Scientist: The target is acyl-coenzyme A thioesterase 13 from Rhabditida. The site spans a target strand and a neighbouring helix, with the loops around them, and the binder is an 81-residue miniprotein.

Target sequence: MDGPGESPSYMLNFPPHRVGCCRYQGHVKVKMEVTEELLNPPGTLHGGCTATLVDIVTTSALVATERAHPGVSVDLIVSYLAAAHPGDTIVIDGSVLRSGRTLAYTRADIFRKKDNLLIATAQHTKAFPASKNK

Starting binder: SPAIRMEFEIPLPRSISLAEAEEMARRLRENARDPEAGPMRLTLAALERLGFDPRVRSVSITQRGDRAVANLVLAVSDPPQ

Colleague: All the structures and binding effects here come from computation, not measurement.

Scientist: What does F52Q do, in the binder's second strand?

Colleague: The modelled interaction gets much weaker. Phe52 rests against the target's Thr52 and Ile56, and with glutamine no reliable pose emerges. A polar amide probably cannot replace the ring on that surface.

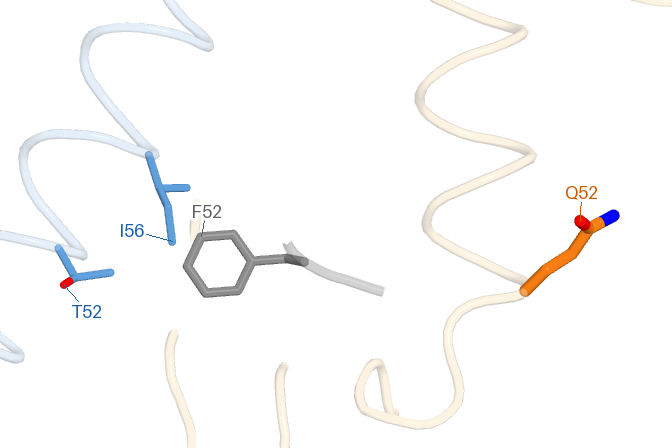
F52Q overlaid on the earlier pose, with the old side chain gray, the new one orange, and target residues Thr52 and Ile56 blue. Only one of the repeated predictions is pictured each time, with dashes for its possible hydrogen bonds; only those that persist from model to model count as bonds in the text.

Scientist: And F8R in the first strand, with L50Y in the second helix?

Colleague: That design ranks far lower. Phe8 and Leu50 both meet target Ile56, with Phe8 also on Val30 and Leu50 on Asp55. The variant cannot be placed confidently. Buried charge or added bulk could be responsible.

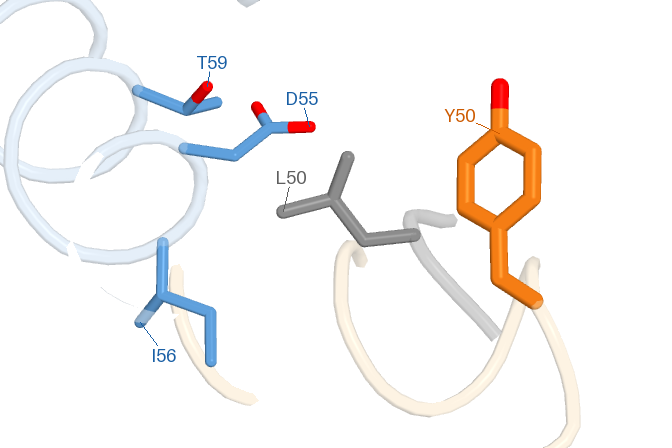
L50Y overlaid on the earlier pose, near target Asp55, Ile56 and Thr59.

Scientist: What about E7M, in the first strand?

Colleague: The ranking hardly moves. Methionine gives up the salt bridge to target Lys31 but keeps the packing and backbone hydrogen bond, so the charge pair looks dispensable.

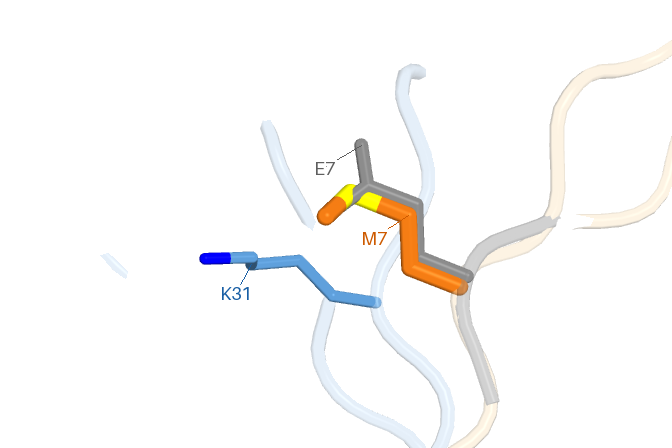
E7M beside target Lys31.

Scientist: And E7N, with R14K in a binder loop?

Colleague: It ranks about level. Asparagine also keeps the backbone bond and packing with target Lys31, without the salt bridge. Neither residue at binder position 14 has a steady partner on the target.

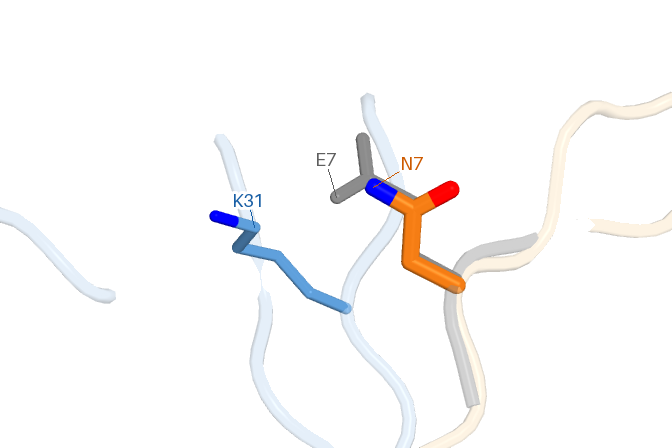
E7N beside target Lys31.

Scientist: How do M6W and E7L fare together in that strand?

Colleague: The predicted interaction gets far weaker, with no dependable pose. Met6 fits against target Val30 and Met32, where tryptophan may be too large. Binder position 7 tolerates other substitutions, which casts suspicion on M6W without isolating it.

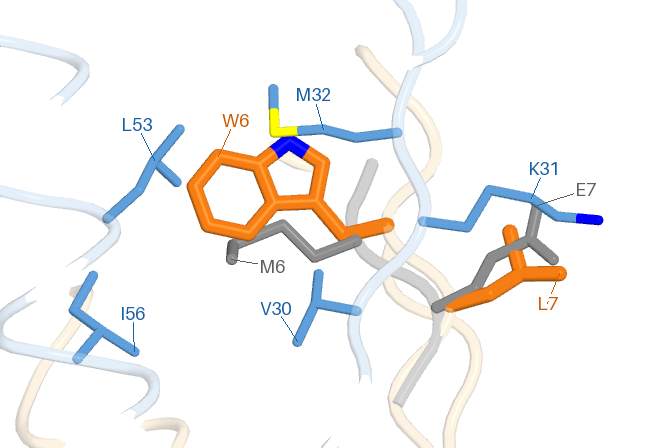
M6W and E7L among target Val30, Lys31, Met32 and Ile56.

Scientist: What about F8L with I10R, further along the strand?

Colleague: This ranks far lower, and the pose moves. Leu8 keeps target Val30 but trades Ile56 for Val28. Binder position 10 leaves Val28 for target Phe14, which the binder's Leu12 and Met24 now also touch. These contacts apparently cannot replace the original hydrophobic fit.

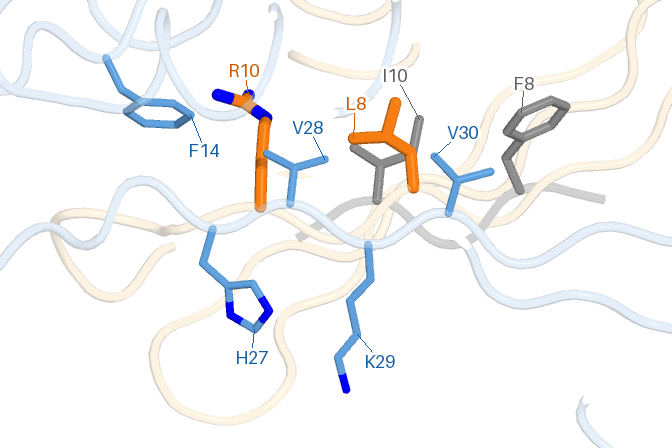
F8L and I10R, with the old binder overlaid on the new pose, near target Phe14, Val28 and Val30.

Scientist: Suppose F8L comes with R49Y, in the second helix?

Colleague: The modelled interaction gets weaker, so the start remains the incumbent. In a shifted pose, Leu8 holds target Val30 but misses Ile56. Arg49 lies against target Pro70, whereas tyrosine only grazes Gly71. Either loss could matter.

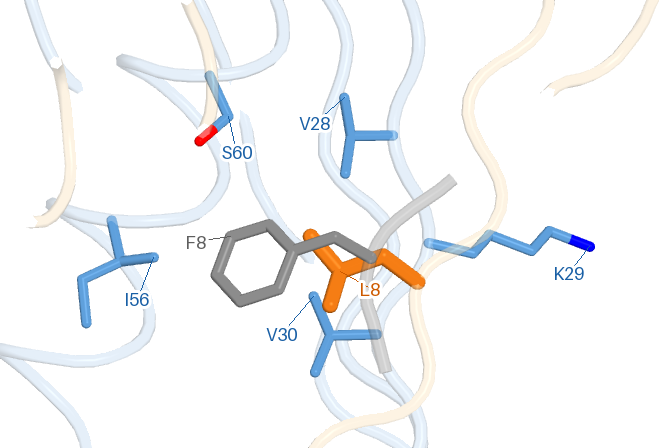
F8L near target Val28, Val30 and Ile56.

Scientist: What does A46V do in the second helix?

Colleague: The modelled interaction gets much stronger, and this design becomes the incumbent. Alanine scarcely reaches target Thr59, while valine packs against both Thr59 and Val63 as the pose adjusts. Its two extra methyl groups probably fill a gap between the binder's helix and the target's, burying more nonpolar surface.

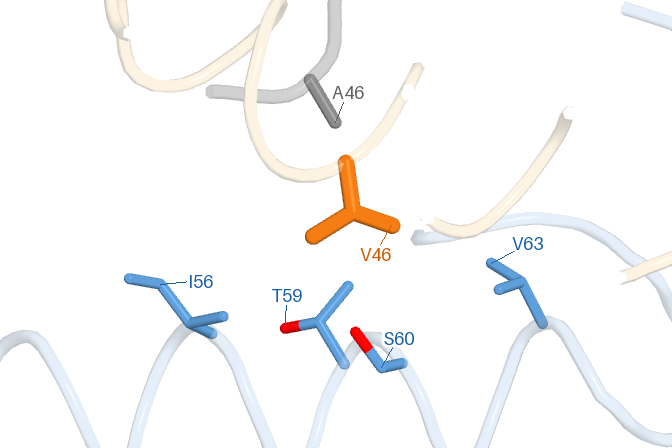
A46V facing target Thr59 and Val63.

Scientist: And P11V in the first strand, with P79A in a loop near the binder's end?

Colleague: It ranks higher, and both substitutions join A46V in the incumbent. Pro11 only brushes target His27, whereas valine packs against it and forms a backbone hydrogen bond. Proline lacks a backbone NH, so replacing it plausibly extends the strand pairing. Elsewhere, binder Met6 gains target Ile56 and binder Ser15 bonds to Glu66, while binder Pro2 leaves Glu37. Position 79 has no steady contact either way, making P11V the likelier cause, though it is not tested alone.

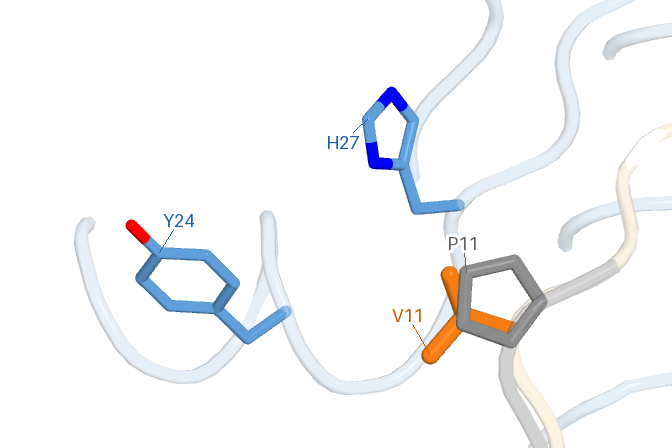
P11V beside target Tyr24 and His27.

Scientist: How about R5L in the first strand and L50F in the second helix?

Colleague: The predicted interaction is essentially unchanged. Position 5 still only skims target Lys31 and Met32. Phe50 keeps target Asp55 and Ile56 and adds Thr52, but binder Phe52 loses Thr52, and binder Met6 and Phe8 lose Ile56. Packing seems merely redistributed.

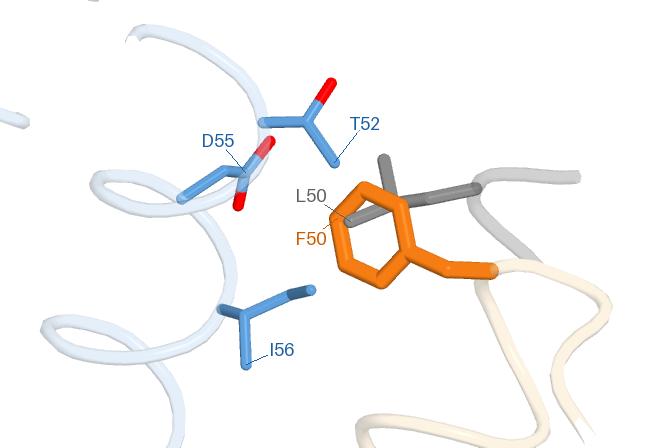
L50F against target Thr52, Asp55 and Ile56.

Scientist: What about E20R, in the first helix?

Colleague: It ranks alongside the incumbent. Neither side chain steadily touches the target, which probably explains why reversing the charge matters so little.

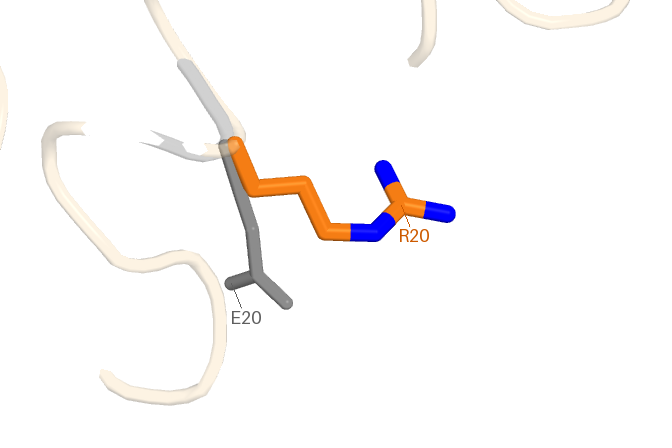
E20R, with no target residue close enough to draw.

Scientist: And P13R, in the loop after the first strand?

Colleague: The rank holds. Proline lies against target Ala64, Thr65 and Glu66. Arginine keeps only Glu66 and adds a salt bridge to it, while binder Ser15 loses its backbone bond there. The gain and losses may cancel.

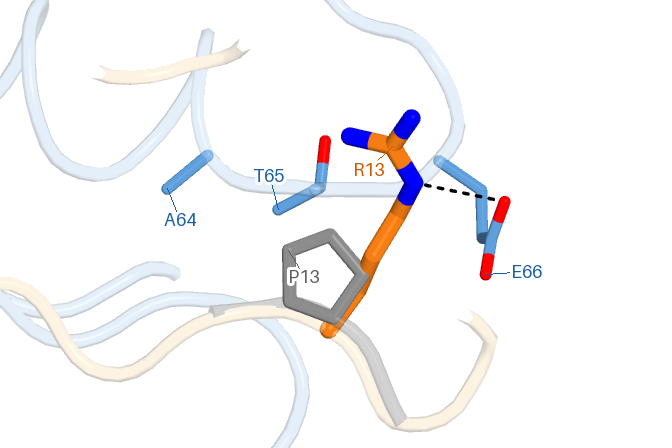
P13R near target Ala64, Thr65 and Glu66.

Scientist: What happens with I4V in the first strand and T43V in the second helix?

Colleague: The modelled interaction stays much the same. The shorter Val4 keeps target Glu37 but loses Leu38, while Val43 settles against target Ser60, which threonine hardly reaches.

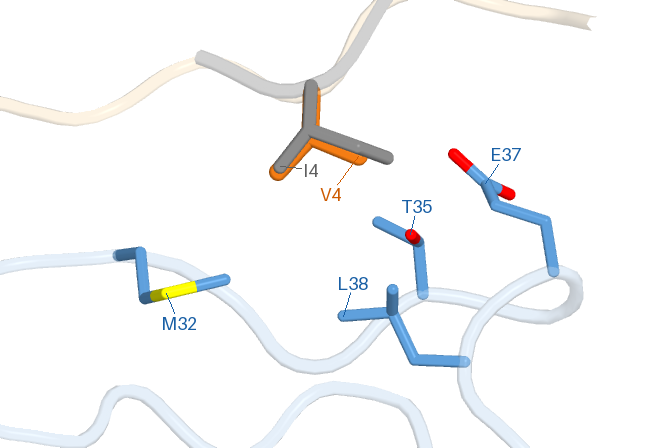
I4V near target Glu37 and Leu38.

Scientist: And M6D, in the first strand?

Colleague: That ranks far lower. Met6 nestles among target Val30, Met32 and Ile56, and aspartate leaves no trustworthy pose. A short, charged side chain would likely lose that packing and be costly to bury away from water.

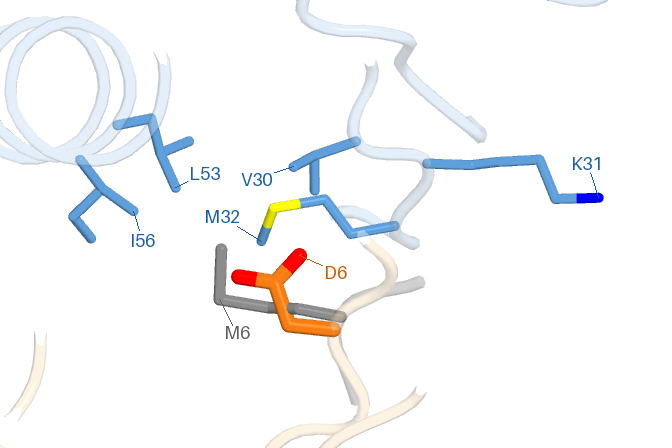
M6D overlaid on the earlier pose, among target Val30, Met32 and Ile56.

Scientist: What about V11S, with R67L in the third strand?

Colleague: There is no real change in rank. Serine keeps the backbone bond and packing with target His27 and adds a hydrogen bond to Tyr24. Leu67 leans on Tyr24 in place of arginine's bond to its backbone. This fits the idea that binder position 11 mainly needs an available backbone NH.

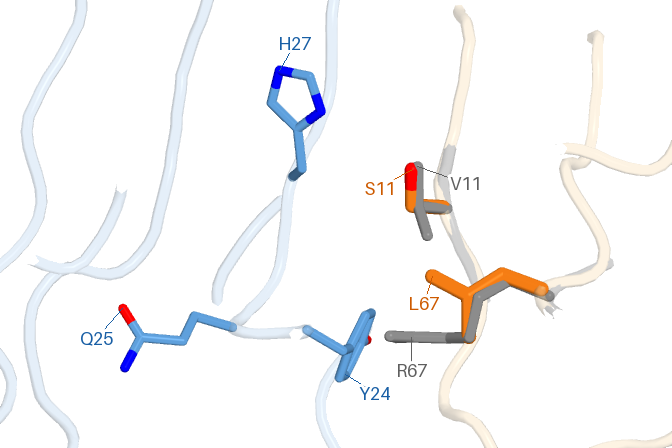
V11S and R67L near target Tyr24, Gln25 and His27.

Scientist: And R67V alone?

Colleague: It also ranks level. Valine loses the bond to target Tyr24 and makes no steady contact, so that bond appears to contribute little.

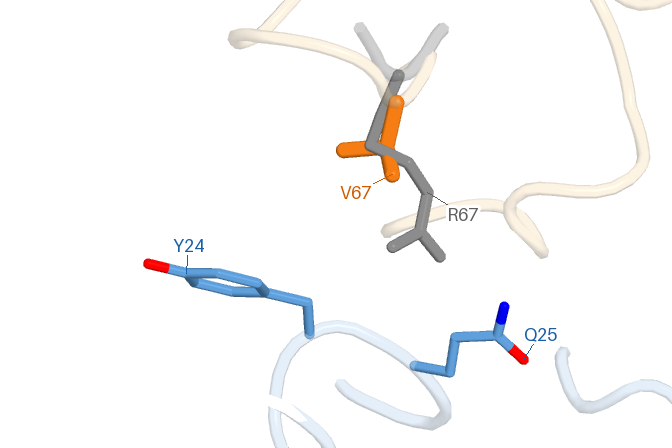
R67V near target Tyr24 and Gln25.

Scientist: What does R49E do in the second helix?

Colleague: The predicted interaction is about as strong as before. In the incumbent, Arg49 hydrogen-bonds to the backbone of target Gly71. Glutamate has no lasting contact, suggesting this bond is optional too.

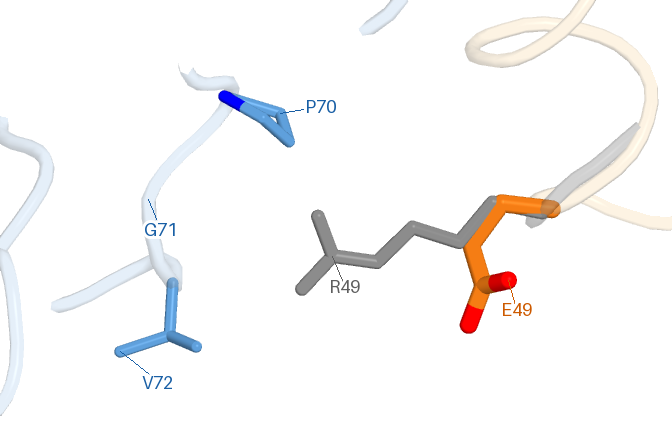
R49E near target Pro70, Gly71 and Val72.

Scientist: How about T43V with L47M, both in that helix?

Colleague: The design ranks about even. Val43 again meets target Ser60, and methionine takes over leucine's contact with target Ile56, apparently an acceptable exchange of similar hydrophobic side chains.

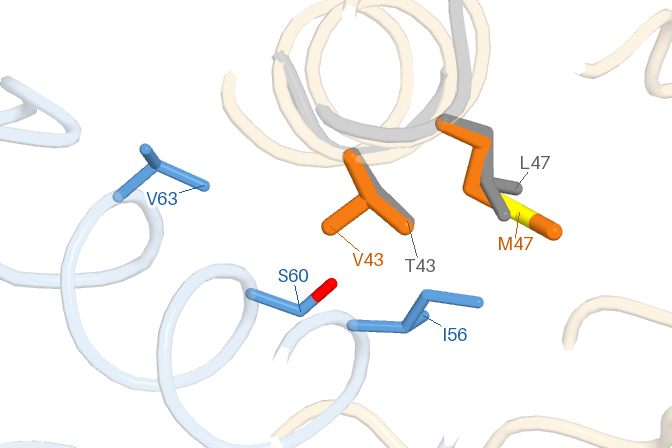
T43V and L47M facing target Ile56, Ser60 and Val63.

Scientist: And R49V with R67N?

Colleague: The modelled interaction barely changes. The arginines' bonds to target Gly71 and Tyr24 both disappear, and neither replacement makes steady contact. Even together, those bonds seem expendable.

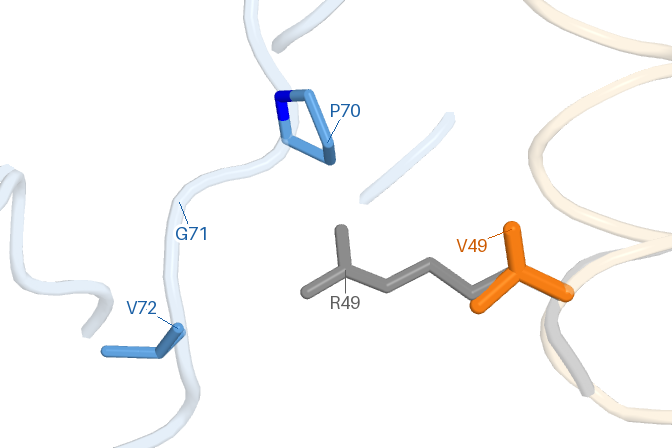
R49V near target Pro70, Gly71 and Val72.

Scientist: Which design comes out best overall?

Colleague: The incumbent carrying A46V, P11V and P79A, which ranks far higher than the start and has a confidently predicted interface.

Final binder: SPAIRMEFEIVLPRSISLAEAEEMARRLRENARDPEAGPMRLTLAVLERLGFDPRVRSVSITQRGDRAVANLVLAVSDAPQ

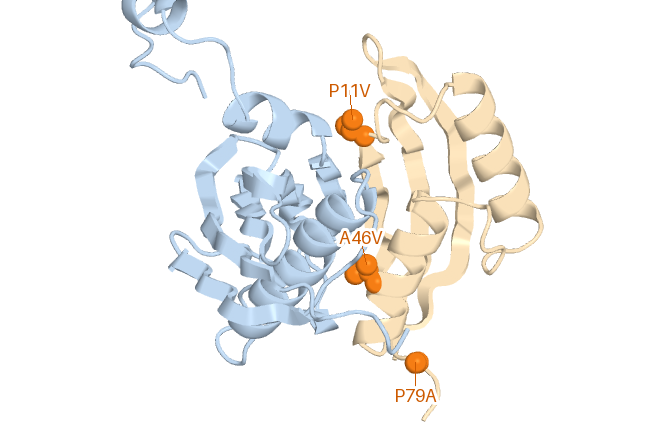
The final complex, with the target pale blue, the binder pale orange, and the side chains changed by P11V, A46V and P79A as orange spheres.

Scientist: So what does this target want from a binder?

Colleague: The predictions favor a paired strand beside a closely fitted hydrophobic patch. Binder positions 7, 9 and 11 form backbone bonds with target Lys31, Lys29 and His27. Side chains can vary at 7 and 11, though proline at 11 seems best avoided.

The patch favors the binder's Met6, Phe8 and Ile10 against target Val28, Val30, Met32 and Ile56. It also favors hydrophobic residues at binder positions 47, 50 and 52 around target Thr52 and Ile56. The clearest predicted gain is valine over alanine at binder position 46, against target Thr59 and Val63.

Designs that put polar or charged residues into this patch rank far lower, and those containing tryptophan at 6 or leucine at 8 also fall, though each comes with another substitution. Salt bridges and arginine hydrogen bonds at the rim make little computed difference, so the predictions favor securing the packing and backbone pairing first.